How can a small protein grip a surface that mixes exposed hydrocarbon with charged side chains and bare backbone? The target, UPF0213 protein SAMN05421784_10485 from Enterobacterales, poses this problem across a helix and a neighbouring loop and strand. A binder has to cover the greasy parts while compensating any polar groups it strips of water.

The target sequence is: MNIKESNWYIYLIRTQSGSLYTGITTDISRRLMQHASGKGAKALRGKGPLILVYQSLVKDRETALKVEYRIKKLSKRQKERLIMLQPLCITTYLVTFGLSEKFLTQSVNP

The starting design, a 72-residue minibinder, is: QNIDFSGMTPPNALLVAVQYMLGYLKNGEHERAKRLMRRLMKDPVLRKEVLFVADEMPDEVKEVLKEVLAEQ

The binder faces the site mainly with helices 1 and 3. All structures and binding effects described here are computed predictions, not measurements. Each mutant is made from the running best and compared with it, and replacements are always in the binder.

What does T9->S/N12->V do? Loop residue T9 grazes target L52 and Q55, while N12, in helix 1, rests against target L52 and hydrogen-bonds to its backbone.

Result: The mutant scores far above the start and becomes the running best. S9 has no stable contact, V12 touches target L52 without the hydrogen bond, and binder L15 loses target I51. These contacts do not explain the gain, and neither replacement can be credited alone.

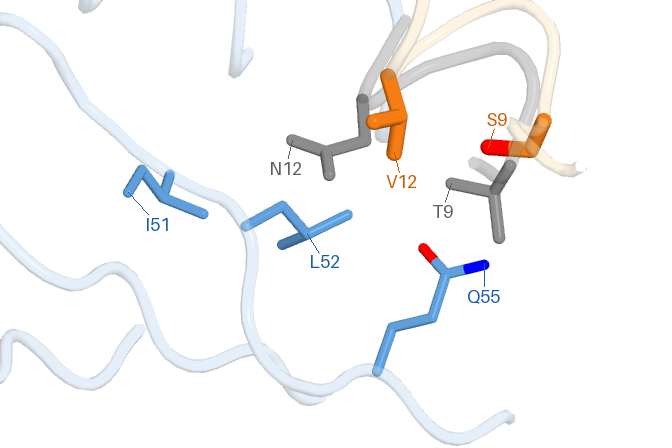
T9->S/N12->V is shown near target I51, L52 and Q55, with old side chains gray, new ones orange and target residues blue. Each close-up shows one of several predicted models, with close polar atoms joined by dashes; the description keeps to bonds found in a majority of the models.

How does E56->D fare? In helix 3, E56 lies against target R30, M33 and Q34, forming a salt bridge with R30 and a hydrogen bond with Q34. Its backbone bonds to target S37.

Result: Predicted affinity falls sharply, so E56 stays. D56 keeps the polar links but stops packing against target R30 and M33, and binder F52 and D55 also lose contacts. Glutamate's extra methylene probably supplies reach and packing that charge alone cannot.

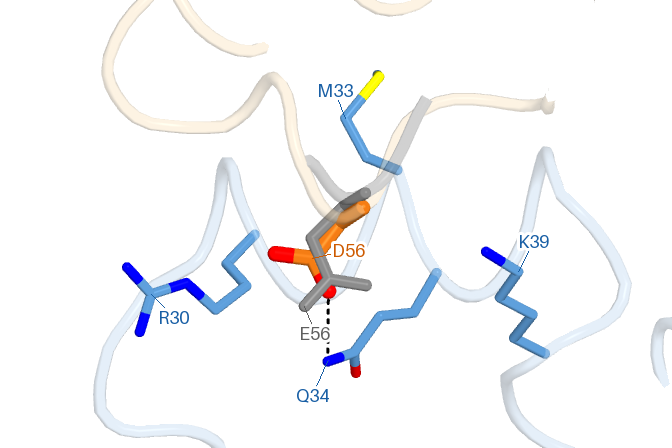
E56->D is shown with target R30, M33, Q34 and K39.

What about Q19->L? This helix 1 glutamine leans on target P49 and L50 and hydrogen-bonds to the L50 backbone.

Result: The replacement is predicted to be severely damaging, and the mutant cannot be placed reliably on the target. Leucine's side chain cannot hydrogen-bond, so it likely leaves a target backbone group without a partner.

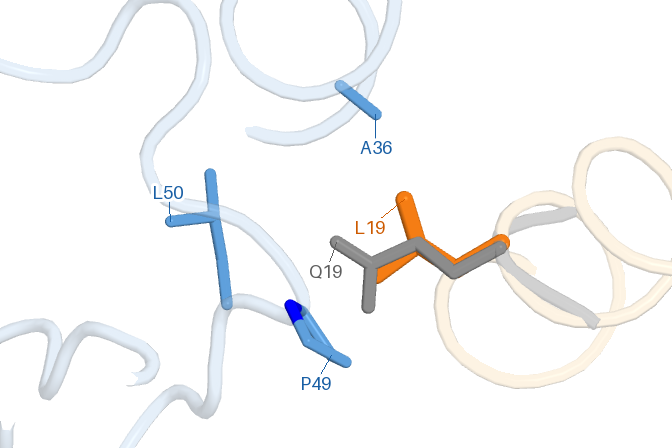
Q19->L is overlaid on the earlier pose, beside target A36, P49 and L50.

What follows from V18->L/E56->S? Both V18, in helix 1, and E56 touch target M33, and E56 also engages target R30, Q34 and S37.

Result: The pair scores far below the running best, with no dependable binding arrangement. Leucine may crowd target M33 while serine gives up glutamate's reach, but this mutant cannot separate the two.

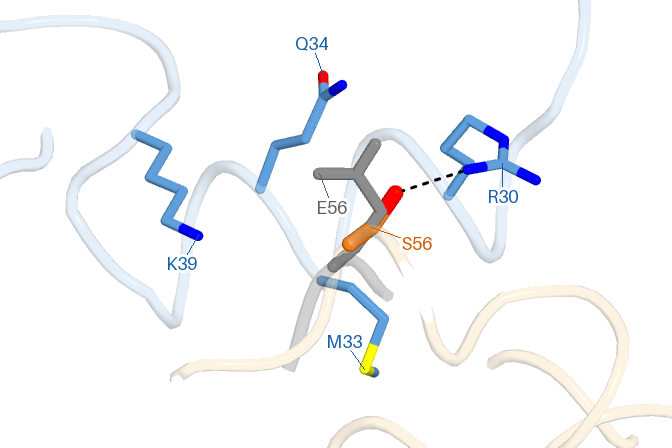
E56->S is shown with target R30, M33, Q34 and K39.

How does the design respond to P11->E/V53->G? P11, in helix 1, sits against target I28 and S29. V53, in helix 3, covers target S29, R30 and M33.

Result: The predicted effect is strongly negative, and the binder's position becomes uncertain. Glycine removes a packing side chain and tends to loosen helices, while glutamate brings charge to a nonpolar contact. Either could be responsible.

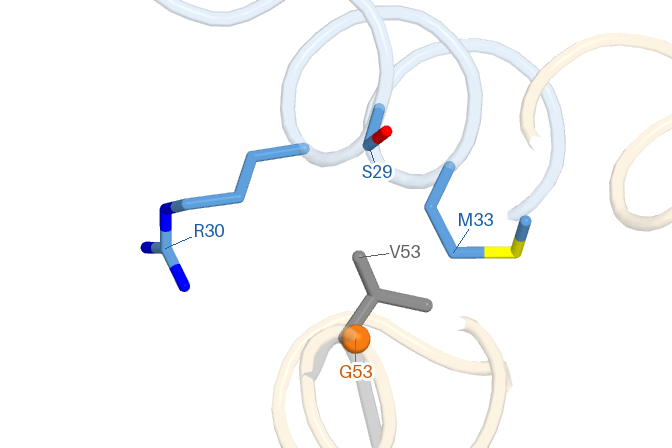
V53->G is overlaid on the earlier pose, beside target S29, R30 and M33.

What happens with L15->Q/M57->I? L15, in helix 1, touches target L32, and M57, in the loop after helix 3, touches target M33.

Result: Predicted affinity falls steeply, and no trustworthy complex emerges. An amide may be too polar beside target L32, or branched isoleucine may fit poorly where flexible methionine sits.

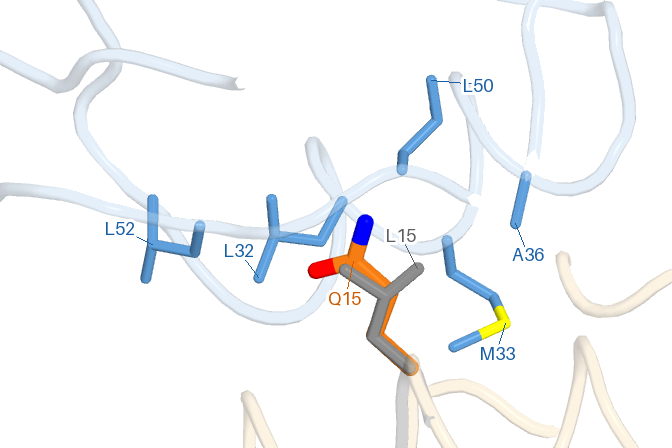
L15->Q is overlaid on the earlier pose, among target L32, M33, A36, L50 and L52.

What does L15->M do? In the running best, this leucine's only steady partner is target L32.

Result: The replacement is predicted to be advantageous and is carried forward. M15 reaches target I13 and L50 as well as L32, and the backbones of binder E56 and M57 gain hydrogen bonds to target K39. A longer, flexible side chain that remains nonpolar seems to fill this hydrophobic patch better.

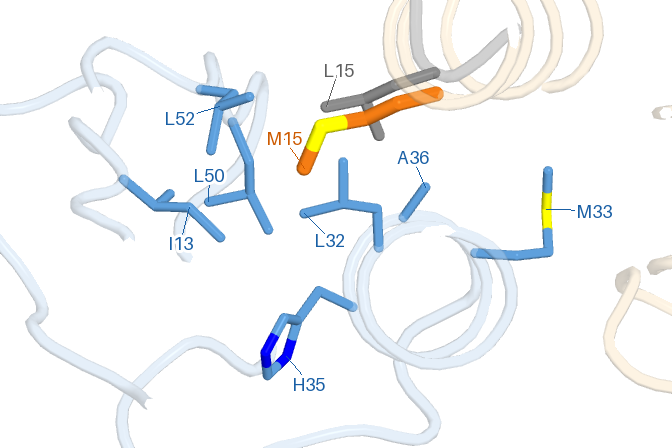
L15->M is shown among target I13, L32, M33, H35, A36, L50 and L52.

How does A17->G fare? A17 lies in helix 1 and makes no lasting contact with the target.

Result: The mutant scores below the running best. G17 makes no contact either, so the interface offers no explanation. Glycine may destabilize the helix that presents binder M15, V18 and Q19.

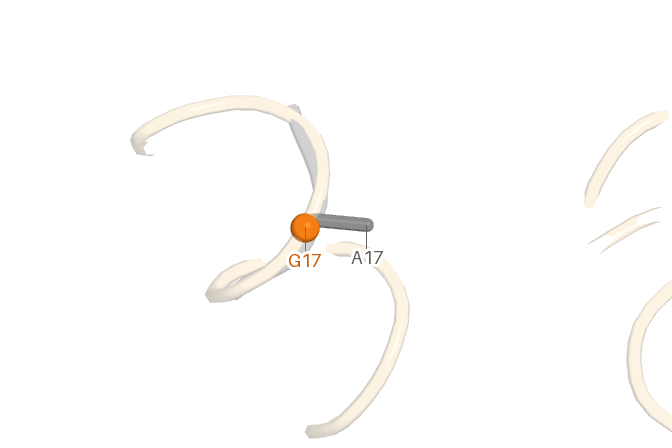
A17->G is shown with no target residue close enough to draw.

What comes of V12->L/V53->Y? V12 rests on target L52, and V53 on target S29, R30 and M33.

Result: Together they are predicted to be highly damaging, leaving the binding geometry unresolved. Both add bulk, and tyrosine may be too large to fit against the target helix, although its share is not isolated.

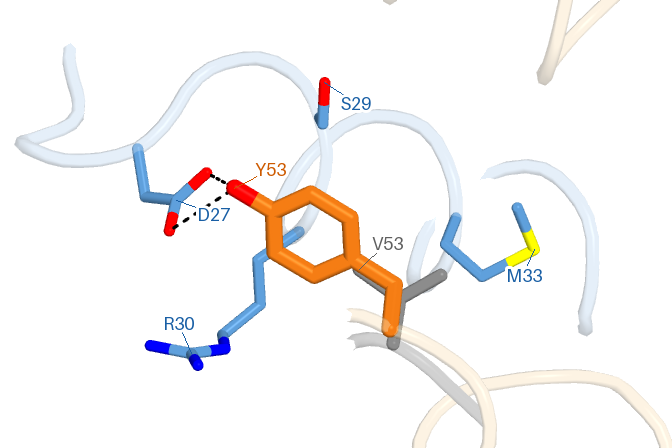
V53->Y is shown with target D27, S29, R30 and M33.

What is the effect of F52->R? This helix 3 phenylalanine lies against target S29.

Result: The replacement is predicted to be tolerated, scoring about level with the running best, which keeps F52. R52 forms a salt bridge with target D27 and a backbone hydrogen bond to target R30, but sits near R30's positive charge. Binder E49 gains packing, while L14, M15 and E56 each lose a contact. The gains and costs plausibly cancel.

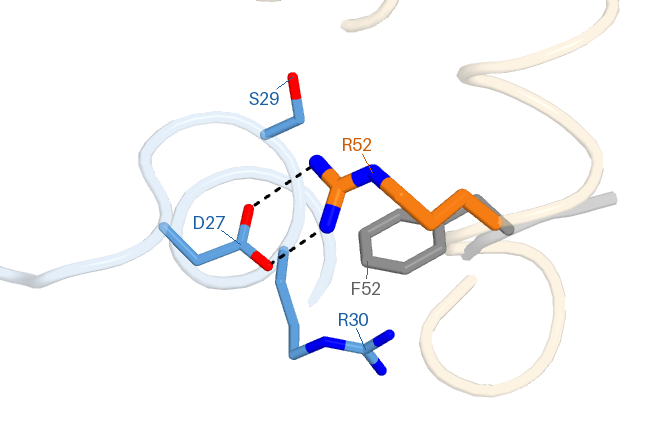
F52->R is shown with target D27, S29 and R30.

What about E49->P? From helix 3, E49 hydrogen-bonds to target S29.

Result: A large fall in predicted affinity follows, and the mutant has no credible placement. Proline removes the hydrogen-bonding side chain and lacks the backbone NH that helices use, so the lost bond, a distorted helix or both may be the cause.

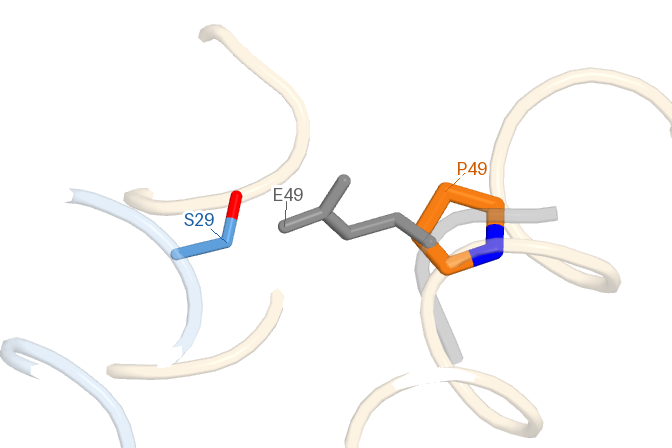
E49->P is shown with target S29.

How does E56->M/M57->Y fare? E56 contacts target R30, M33 and Q34, hydrogen-bonding to Q34, and M57 touches target M33. Both backbones bond to target K39, and that of E56 also to target S37.

Result: This mutant scores far below the running best, and its contacts cannot be assigned with confidence. Methionine has length but lacks glutamate's polar tip, and tyrosine may crowd target M33.

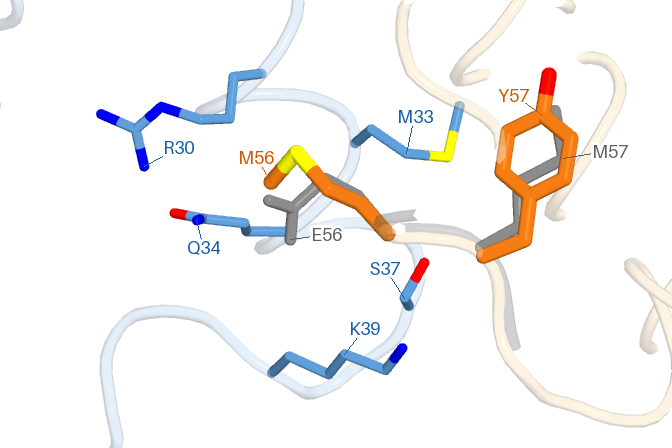
E56->M/M57->Y is overlaid on the earlier pose, beside target R30, M33, Q34, S37 and K39.

What happens with L14->F/M57->Q? L14, in helix 1, and M57 both press on target M33, and the M57 backbone bonds to target K39.

Result: The predicted effect is heavily negative, with no settled binding mode. A bulky ring on one side and a polar amide on another may disrupt the nonpolar enclosure around target M33.

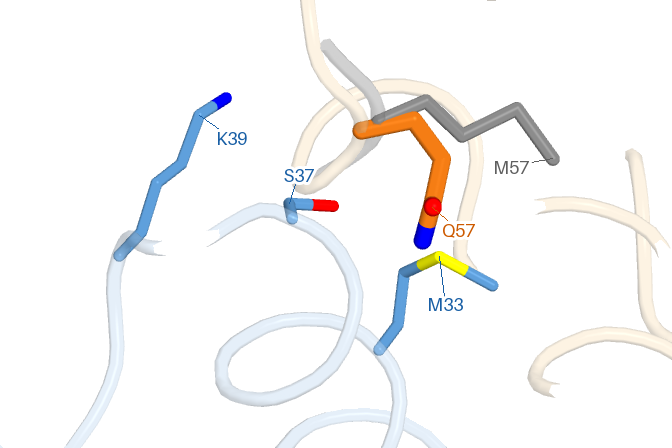
M57->Q is overlaid on the earlier pose, beside target M33, S37 and K39.

What does V12->S do? The valine makes a nonpolar contact with target L52.

Result: Predicted affinity is essentially unchanged, and the running best stays as it is. S12 only brushes target L32 and L52, which suggests that valine's packing contributes little.

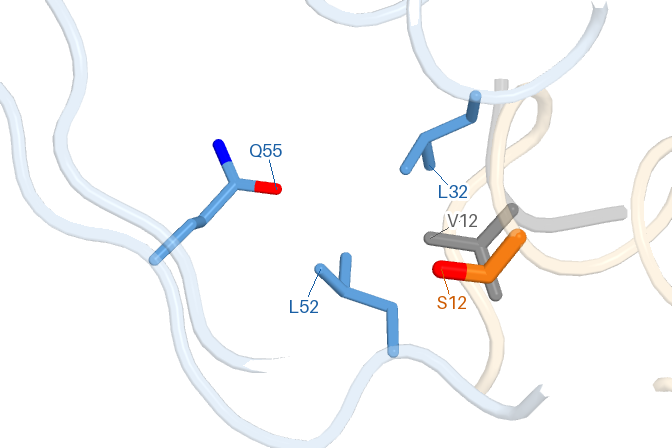
V12->S is shown with target L32, L52 and Q55.

What follows from P11->V/L14->K? P11 meets target I28 and S29, and L14 meets target M33.

Result: The pair is predicted to be very damaging. V11 only skims target S29, L32 and L52. K14 still touches target M33 and hydrogen-bonds to target S29, which loses its bond to binder E49. Looser packing at position 11 or a charge beside the hydrophobic patch could account for the loss.

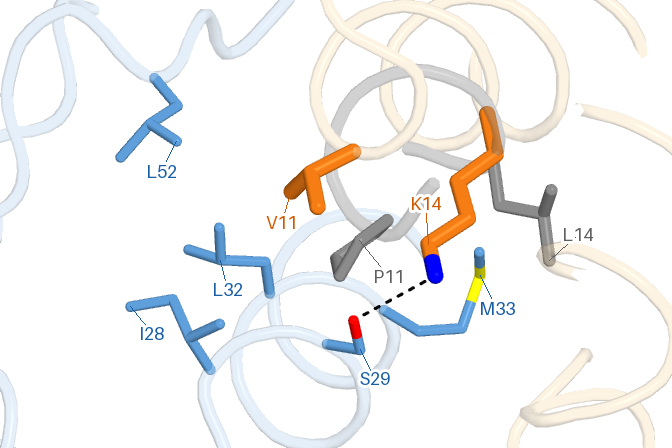
P11->V/L14->K is shown with target I28, S29, L32, M33 and L52.

How does E56->S fare on its own? E56 spans target R30, M33 and Q34, hydrogen-bonding to Q34 and, through its backbone, to target S37 and K39.

Result: Predicted affinity falls. S56 keeps only the contact with target M33, probably because serine is too short to span the site. This replacement may therefore explain part of the earlier loss with V18->L/E56->S.

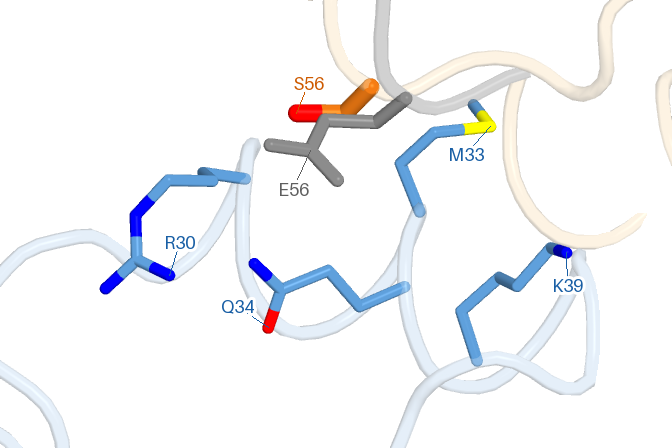
E56->S is shown with target R30, M33, Q34 and K39.

What comes of G7->N/V12->N? Loop residue G7 has no regular target partner, and V12 sits against target L52.

Result: The predicted effect is positive, and the mutant becomes the running best. N7 makes no stable contact. N12, the starting residue restored, touches target L52 and regains the hydrogen bond to its backbone. Binder M15 also reaches target L52, while target K39 loses both its bond to binder M57 and its closeness to the like-charged binder K62. The restored hydrogen bond may help, but it is not isolated from G7->N.

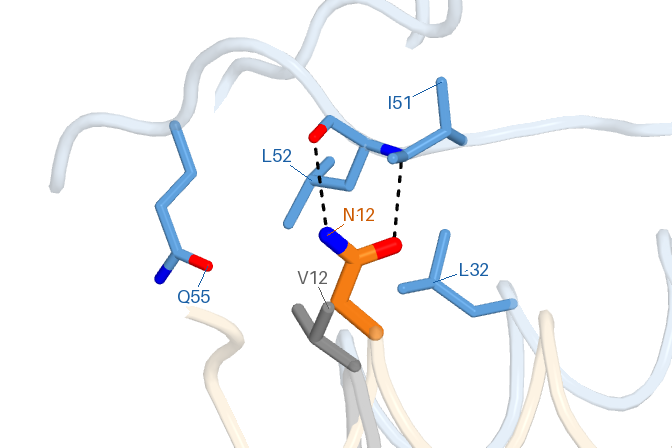
V12->N is shown with target L32, I51, L52 and Q55.

The overall best design carries G7->N/T9->S/L15->M. It scores far above the start, and its interface is predicted with confidence.

Its sequence is: QNIDFSNMSPPNALMVAVQYMLGYLKNGEHERAKRLMRRLMKDPVLRKEVLFVADEMPDEVKEVLKEVLAEQ

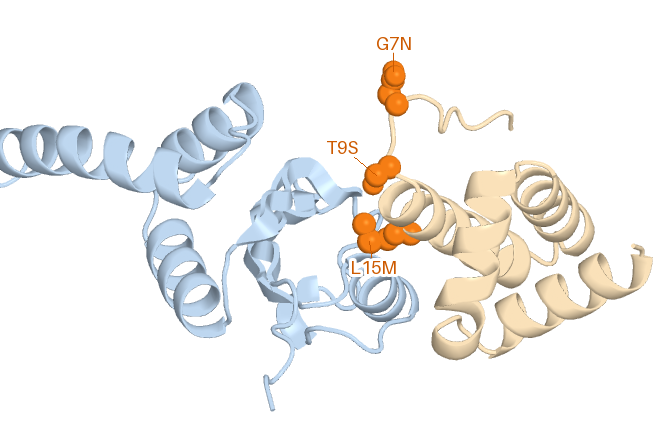
The whole final complex is shown with the target pale blue, the binder pale orange and the side chains that differ from the start as orange spheres.

What, then, does this target want from a binder? The predictions favor a nonpolar enclosure around target M33, built from binder L14, V18, V53 and M57, with P11 against target I28 and S29. At binder position 15 they favor a long, flexible, hydrophobic side chain. Methionine there, the only replacement to help when made alone, ends up touching target L32, A36, L50, I51 and L52.

Around this core, the predictions favor polar groups that reach their partners. Binder Q19 bonds to the backbone of target L50, binder E49 to target S29, and binder E56 appears to need both length and a carboxylate to engage target R30, M33 and Q34. Binder N12 bonds to the backbone of target L52, though valine and serine are also accommodated there, and position 52 accepts phenylalanine or arginine.

The predictions argue against shortening E56, removing the amide at position 19, and putting glycine at 17 or proline at 49 within the helices. Added bulk or polarity around target M33 also looks unfavorable, though that evidence comes only from paired replacements.